The target was mitochondrial import inner membrane translocase subunit Tim10 B, from Decapoda.

Target sequence: MDVESNVRQFKDFLYLYNSISEKCFNLCVTAFNKRDLEHEEASCVDRCVGKQVSVNHKVMSVYAELQPVYLQKRLDEMNKQAEAQMQAQIQEEQQQQLQQDSQQ

Starting minibinder sequence: GPFSAKEYEEIVEASEKGPKDDPRFEYVLNHLQPFEREELRSLAKALSIENIEKILKVFEEKGNEEKYKPIIEQLREVLEEKKNQ

Modelled complex:
Amino acid sequence: MDVESNVRQFKDFLYLYNSISEKCFNLCVTAFNKRDLEHEEASCVDRCVGKQVSVNHKVMSVYAELQPVYLQKRLDEMNKQAEAQMQAQIQEEQQQQLQQDSQQ
Amino acid sequence: GPFSAKEYEEIVEASEKGPKDDPRFEYVLNHLQPFEREELRSLAKALSIENIEKILKVFEEKGNEEKYKPIIEQLREVLEEKKNQ
Repeated sequence: MDVESNVRQFKDFLYLYNSISEKCFNLCVTAFNKRDLEHEEASCVDRCVGKQVSVNHKVMSVYAELQPVYLQKRLDEMNKQAEAQMQAQIQEEQQQQLQQDSQQ
Repeated sequence: GPFSAKEYEEIVEASEKGPKDDPRFEYVLNHLQPFEREELRSLAKALSIENIEKILKVFEEKGNEEKYKPIIEQLREVLEEKKNQ
């Protein structure tokens, strides 16, 4: 794995870590007592953090499932375009070898 | 290869998000640690010894060691594991 890719992944983790923390802080922390969270605030934080982590894991799971499907759709579209070009050329002239190299 | 200047700046920028010096924010960060521990270890294991040391230096130079104490502790644990392998 590329060293620059690994550093970028850590940067993305740190960004996400702070984003979840900031969101849950802003949503849940409203008490005037600055040293302690109320029981309800602590419960809110637990729910918020759990939800955000689950959403993040769900999004990553969906992305992993869709990536090969998306790539296959792109390949199918390219092959379809190549077939259309080949059919148009056959109608205008003889066609032999272009078919094999770029359209296989 | 070592950090680019761009990567350094991006890590600094990401590290400066969030409320400053609020003990309740530290509470929220600590509650996040159990959910992130396995992911952070995996990321840290993928980093080179050199890059872990540079990341730790960013936190030190920017005065972020208290804010990110749980992350720093995990990075140091993985760093020592790598050095002992």

All structures and effects on binding described here were computed, and none has been tested experimentally.

## Variant 1: H31->S + L32->V

On the binder's helix 2, H31 hydrogen-bonded to target D46, and L32 rested against target Y17 and V49. Scored against the target, this variant showed essentially no change in predicted affinity.

V32 kept both of leucine's partners, while S31 only grazed the target, so the histidine's hydrogen bond seemed dispensable. The starting design remained the incumbent, the best design so far and the parent of each new variant.

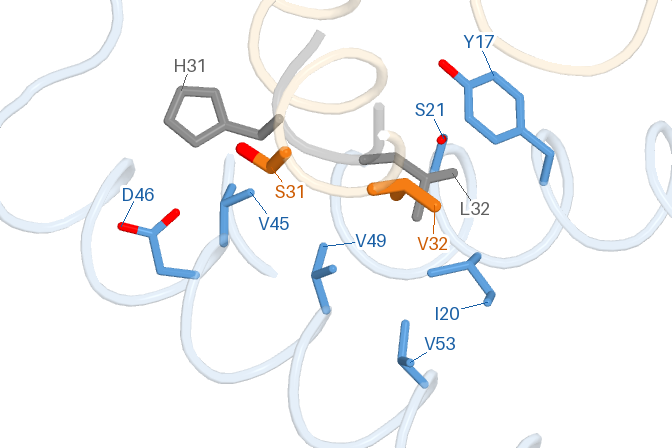
H31->S and L32->V near target Y17, D46 and V49, with old side chains in gray, new ones in orange and target residues in blue. These views use one predicted model apiece and draw its polar contacts as dashes; a bond that most other predictions lack is treated as absent in the text.

## Variant 2: R24->Y + L40->Q

Also on helix 2, R24 lay along target loop residues V29, K34 and L37 and hydrogen-bonded to the backbone of target A31. L40 touched target F10 and F13. We'd expect this variant to bind far more weakly than the incumbent.

It could not be placed reliably and was dropped. Tyrosine probably could not reproduce arginine's hold on the loop, and polar glutamine may have suited the aromatic patch poorly.

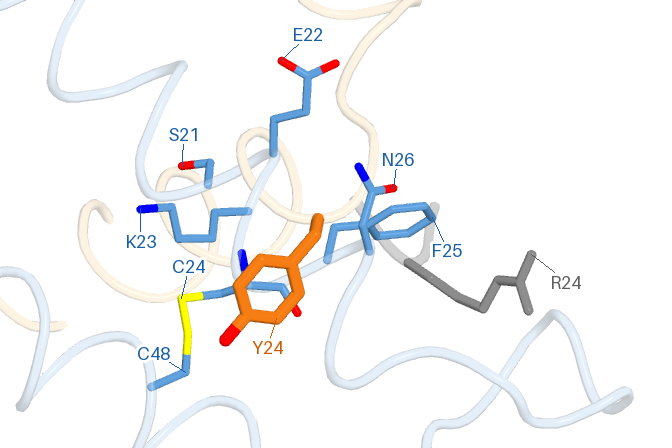
R24->Y overlaid on the incumbent's pose, near target E22, F25 and N26.

## Variant 3: G1->Q + E7->R + F25->Y + L32->V

The binder's terminal G1 grazed target V3, and E7 on helix 1 sat against target V7 and the like-charged E4. On helix 2, F25 touched target S21, E22 and F25, while L32 touched target Y17 and V49. Together, the mutations likely favored complex formation, and this became the incumbent.

R7 formed a salt bridge with target E4, despite lying near target R8. Y25 kept the ring contacts and added hydrogen bonds to target N18, while Q1 and V32 changed little. Charge pairing and the new hydroxyl were plausible contributors, but neither was isolated.

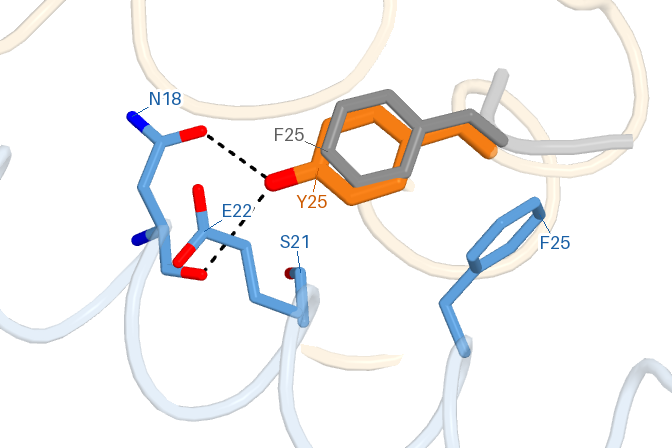
Binder F25->Y beside target N18, S21, E22 and F25.

## Variant 4: E10->K + E36->P

E10 on helix 1 touched target K11. E36 on helix 2 touched target F13 and hydrogen-bonded to target H57. The computed verdict was greatly reduced binding, and the incumbent stayed.

K10 had no stable contact, and P36 kept F13 but lost the hydrogen bond. Lysine may have been repelled by target K11, while proline, lacking a backbone NH, probably strained the helix.

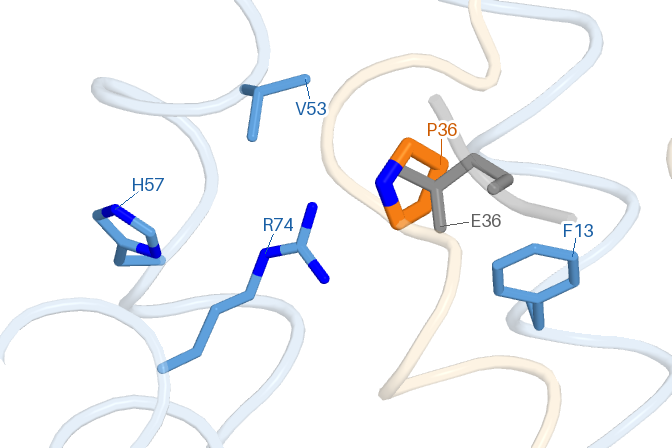
E36->P with target F13, V53 and H57.

## Variant 5: P23->K + R24->K

At the start of helix 2, P23 brushed target R35. R24 lay against target V29 and K34 through L37, hydrogen-bonding to the target backbone at A31 and K34. Against the target, the pair showed a large predicted loss in affinity and was discarded.

No dependable binding arrangement emerged. Lysine preserved the charge at 24, hinting that arginine's flat, multi-donor guanidinium group mattered, though removing the proline could also have hurt.

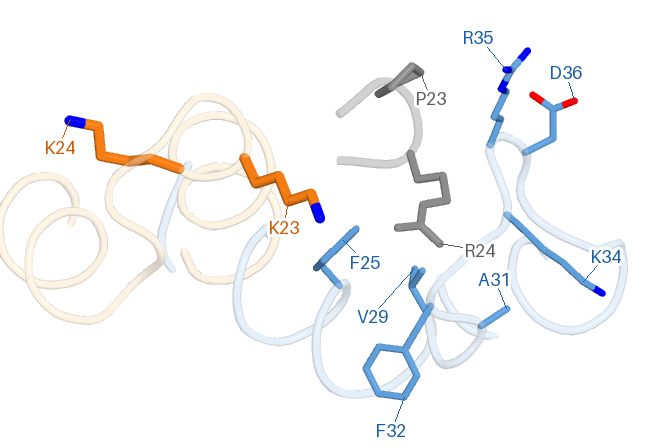
P23->K and R24->K overlaid on the incumbent's pose, beside target A31, K34 and R35.

## Variant 6: R7->E + G18->V + Y27->F + Y68->F

Binder R7 paired with target E4, and loop residue G18 made a backbone hydrogen bond to target E22. Y27 on helix 2 touched target L37 and A42. Y68 on helix 4 touched target L14 and Y17 and hydrogen-bonded to target N18. Binding was expected to be weaker than the incumbent's, so none was kept.

E7 again faced a like charge, V18 lost contact, F27 retained only L37, and F68 lost L14 and the hydrogen bond. The cost may have been spread over several sites.

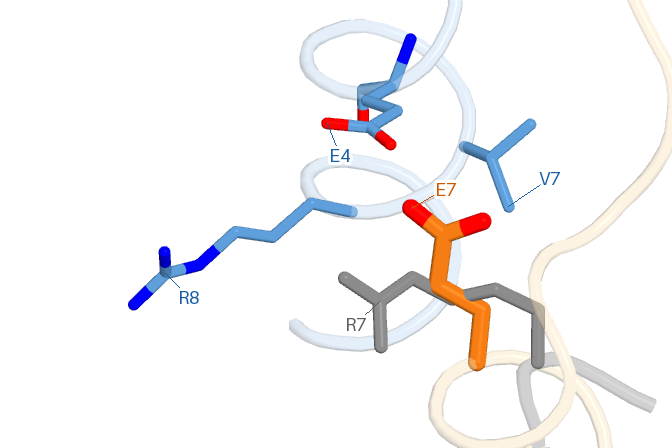
R7->E near target E4, V7 and R8.

## Variant 7: G18->N + P23->Y

Binder G18 bonded to target E22 through its backbone, while P23 only skimmed target R35. Replacing both likely disfavored complex formation strongly, and the incumbent held.

The variant's placement was too uncertain to read contacts from. Glycine and proline have unusual backbone preferences, so they may have shaped the turn leading to binder R24.

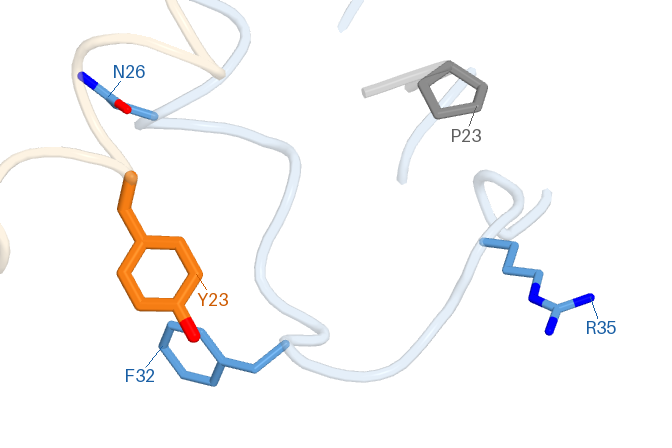
P23->Y overlaid on the incumbent's pose, near target N26, F32 and R35.

## Variant 8: H31->S + I55->V

Binder H31 now leaned on target V45 and D46, and I55 on helix 3 touched target F10. The predicted verdict was improved binding, making this the incumbent.

S31 hydrogen-bonded to target D46, and V55 reached target V7 as well as F10. The binder shifted, bringing P23 against target R35 and giving up R7's salt bridge. Smaller side chains may have let it settle differently. H31->S had also appeared in the neutral variant 1, so any benefit from it probably depended on context.

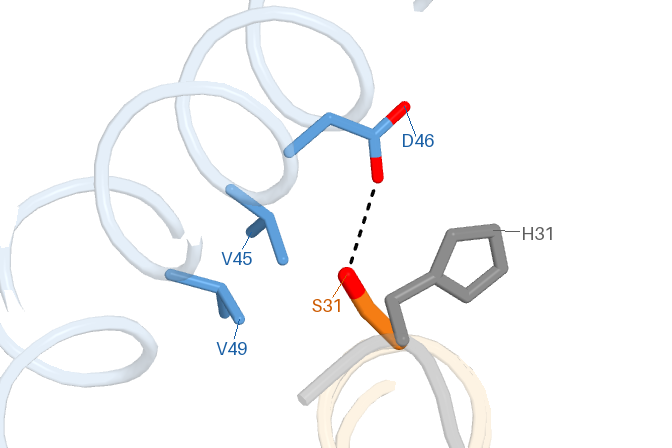
H31->S beside target V45, D46 and V49.

## Variant 9: R7->E + Y8->V + L29->A + F35->E

On helix 1, R7 no longer had a stable partner, and Y8 touched target Y15. On helix 2, L29 grazed target S21, while F35 covered target Y17, V49 and V53. Scored against the target, this set gave a large loss in predicted affinity and was dropped.

The pose moved. E7 met target V7 and A29 met target Y17, but V8 lost contact and E35 retained only V53. Putting a carboxylate on a hydrophobic patch was a likely cost.

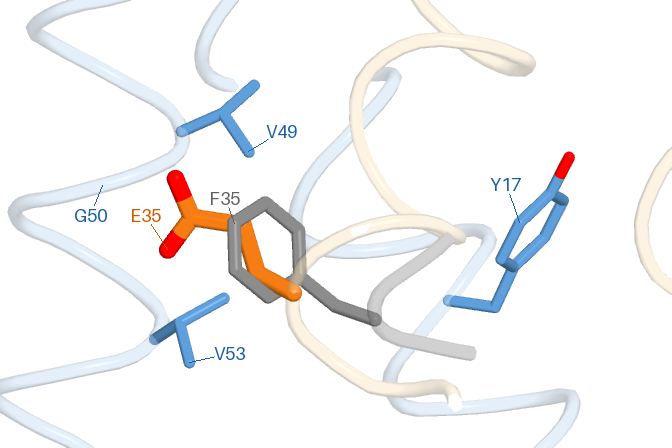
F35->E with target Y17, V49, G50 and V53.

## Variant 10: Y8->V + E13->K

Both positions lay on helix 1, where Y8 touched target Y15 and E13 had no lasting contact. We'd expect much weaker binding than the incumbent's, and neither mutation was retained.

Neither new residue engaged the target. The binder shifted, separating its V12 from target Y15 and its F35 from target Y17, and the return of R7's salt bridge did not compensate. Y8 may have steadied the incumbent's orientation, although the charge reversal could also have mattered.

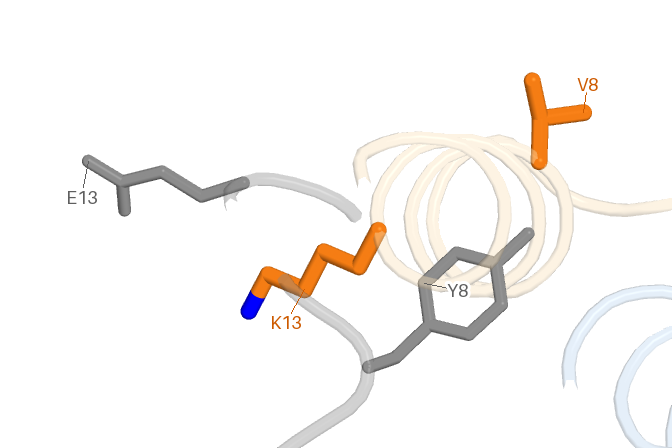
Y8->V and E13->K, with the old binder overlaid on the new pose and no target residue near enough to draw.

## Variant 11: I11->S + L43->H

I11 on helix 1 had no stable contact in this pose, while L43 on helix 2 touched target Q9, F10 and F13. The pair likely favored complex formation and was carried forward as the incumbent.

S11 stayed off the target, H43 lay against target F10 and F13, and binder E39 gained a hydrogen bond to target Y17. Histidine's ring may have suited its aromatic neighbors, but its effect was not separated from the serine's.

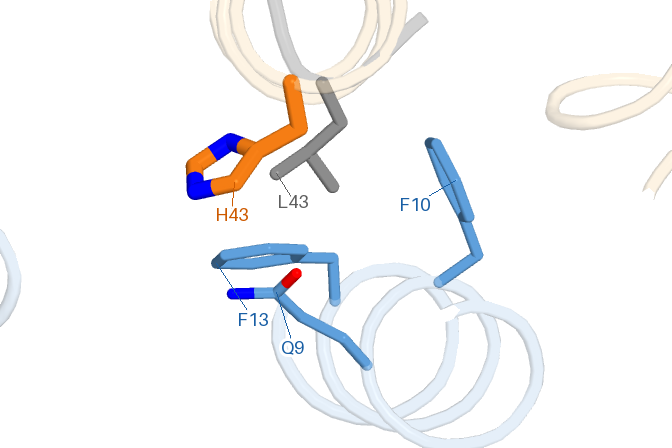
L43->H beside target Q9, F10 and F13.

## Variant 12: L29->Y + Y68->Q

Binder L29 brushed target S21, and Y68 now rested on target K11 and L14. The modeled verdict was sharply reduced binding, leaving the incumbent in place.

Y29 gained nothing, and Q68 scarcely reached K11. Hydrogen bonds from binder S31 and E39 also disappeared. Losing the broad ring at 68, or accommodating extra bulk at 29, may have loosened the wider interface.

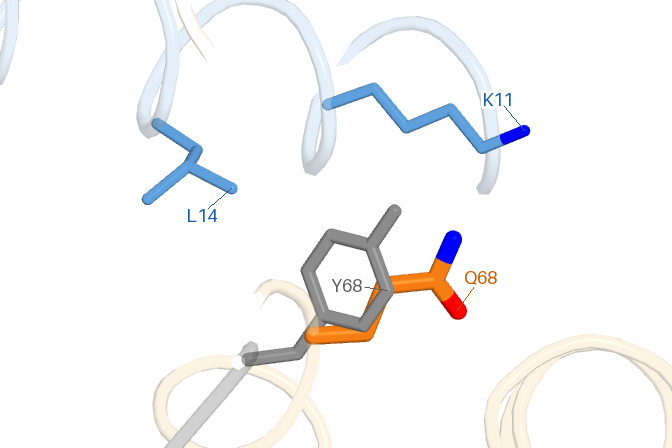
Y68->Q near target K11 and L14.

## Variant 13: F35->L + E36->A

Midway along helix 2, F35 spanned target Y17, V49 and V53, and E36 also touched Y17. Against the target, this variant showed a large computed drop in affinity and was set aside.

L35 reached only V53. A36 still touched Y17, but binder E39 lost its hydrogen bond there. Hydrophobicity alone may not have been enough at 35, since leucine covered less of the patch.

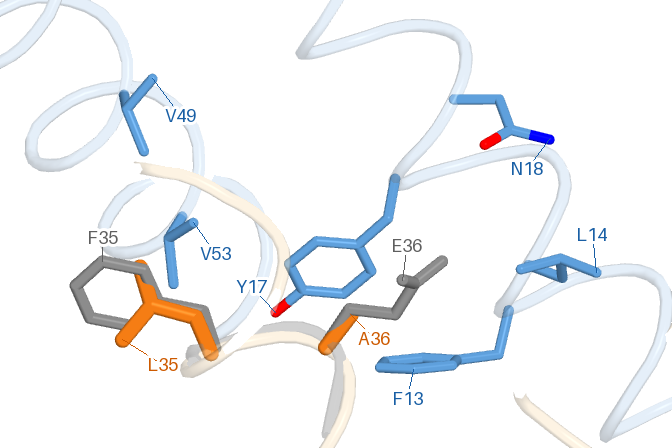
F35->L and E36->A with target F13, Y17, V49 and V53.

## Variant 14: R7->E + F35->E

Binder R7 had no regular partner, whereas F35 sat on target Y17, V49 and V53. Expected binding was far weaker than the incumbent's, and the pair was rejected.

No reliable pose was found. The likelier culprit was F35->E, since every variant replacing that ring fared badly, though R7->E also appeared only in losing variants.

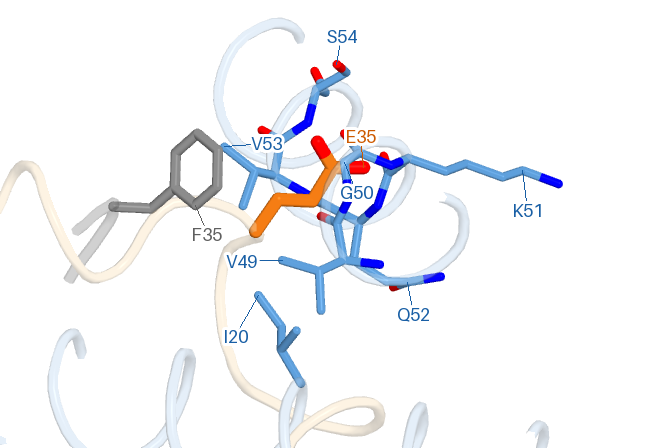
F35->E overlaid on the incumbent's pose, near target I20, V49 and V53.

## Variant 15: R7->E + S11->I + H43->L + V58->I

Binder R7 and S11 lacked stable contacts, H43 touched target F10 and F13, and V58 on helix 3 touched target V7. These mutations likely disfavored complex formation by a wide margin and were not kept.

In a shifted pose, E7 and I11 met target V7 and K11, respectively. L43 touched target Q9 and F13 but missed F10, I58 disengaged, and binder S31 lost its bond to target D46. Contacts regained by helix 1 apparently could not replace those lost on helices 2 and 3.

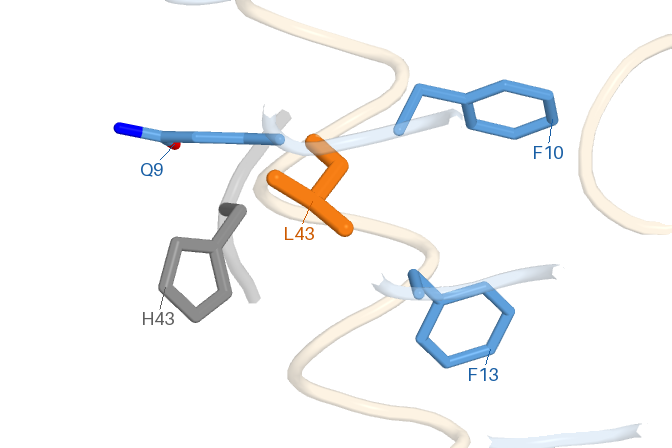
H43->L beside target Q9, F10 and F13.

## Variant 16: E10->I + S31->G

Binder E10 had no persistent contact, and S31 hydrogen-bonded to target D46. The predicted verdict was greatly reduced binding, so the incumbent stayed.

I10 found no partner, and G31 merely skimmed target V49. Binder Y27 also lost its packing against target D46, and E39 its bond to target Y17. Glycine removed the hydroxyl and may have made helix 2 less stable.

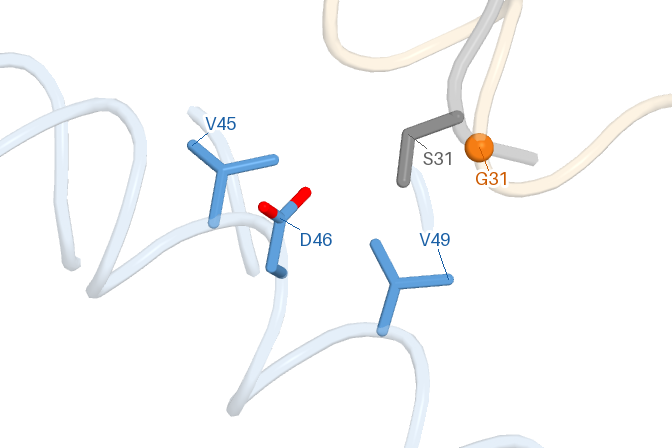
S31->G near target V45, D46 and V49.

## Variant 17: R24->E + V55->L

Binder R24 held the target loop, bonding to its backbone at A31 and K34, while V55 touched target V7 and F10. Scored against the target, the variant gave a large predicted affinity loss and was discarded.

The complex could not be modeled with confidence. Glutamate cannot donate arginine's hydrogen bonds and was probably unwelcome near target K34 and R35. The larger leucine may have added crowding.

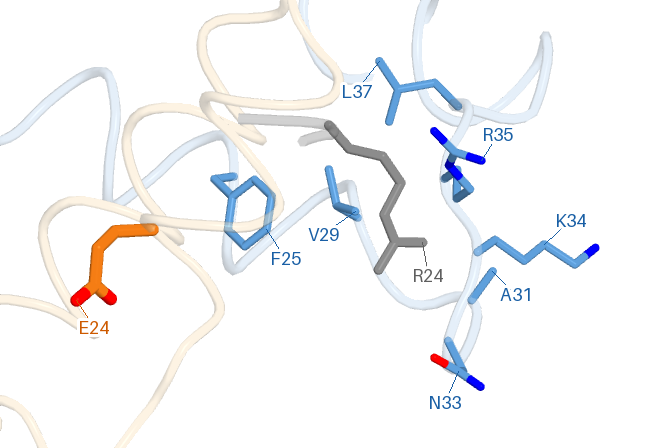
R24->E overlaid on the incumbent's pose, beside target A31, K34, R35 and L37.

## Variant 18: E10->D + H43->A

Binder E10 remained without a stable partner, and H43 lay against target F10 and F13. We'd expect binding far weaker than the incumbent's, and neither mutation was adopted.

This variant also had no trustworthy placement. Alanine probably left the aromatic patch poorly covered, though aspartate's low helix propensity could have contributed.

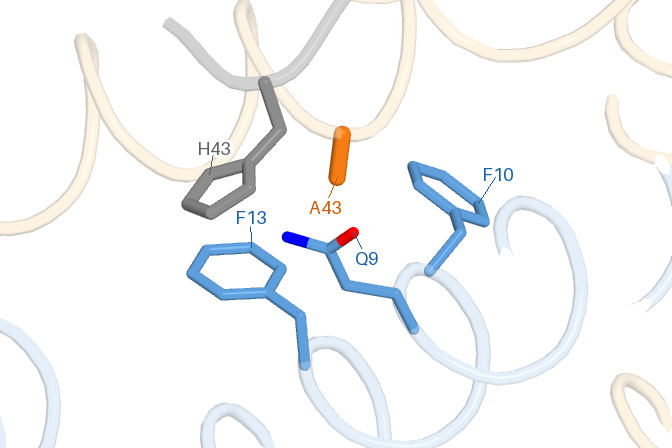
H43->A overlaid on the incumbent's pose, near target Q9, F10 and F13.

## The final design and what the target wants

The best design was variant 11, predicted to bind far better than the start. It carried G1->Q + E7->R + I11->S + F25->Y + H31->S + L32->V + L43->H + I55->V.

Final sequence: QPFSAKRYEESVEASEKGPKDDPRYEYVLNSVQPFEREELRSHAKALSIENIEKVLKVFEEKGNEEKYKPIIEQLREVLEEKKNQ

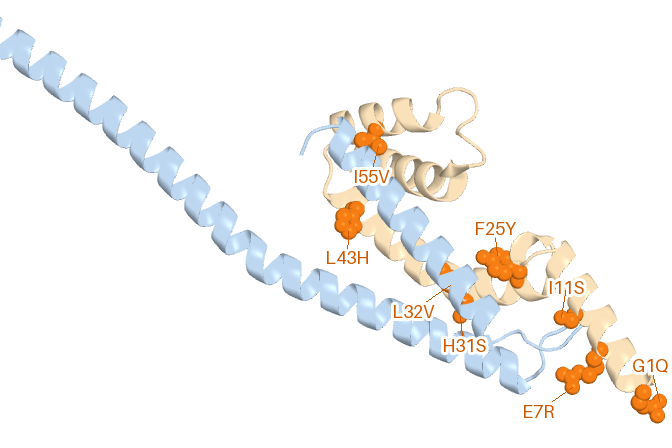
The whole final complex, with the target in pale blue, the binder in pale orange and side chains that differ from the start as orange spheres.

Because mutations always came in groups, preferences at single positions remained inferences. The predictions favored an interface carried by binder helix 2. At one end, that meant arginine at 24 to bond with the target loop's backbone, followed by tyrosine at 25 against target S21 and F25. Hydroxyl groups at 27 and 31 paired with target D46. A compact hydrophobic residue at 32 and phenylalanine at 35 covered the patch around target Y17 and V49, while glutamate at 39 bonded to Y17. Farther along, histidine at 43 suited target F10 and F13.

The favored support came from valines at 55 and 58 near target V7, tyrosine at 68 against target K11 and L14, and binder F59, I71 and L75 around target F10. Helix 1 contacts, including the salt bridge, appeared expendable, although variants replacing binder Y8 fared poorly.

The predictions argued against replacing R24, even with lysine, putting a charged or smaller residue at 35, or removing the rings at 43 and 68. They also favored keeping binder G18 and P23, and avoiding proline or glycine in the middle of helix 2.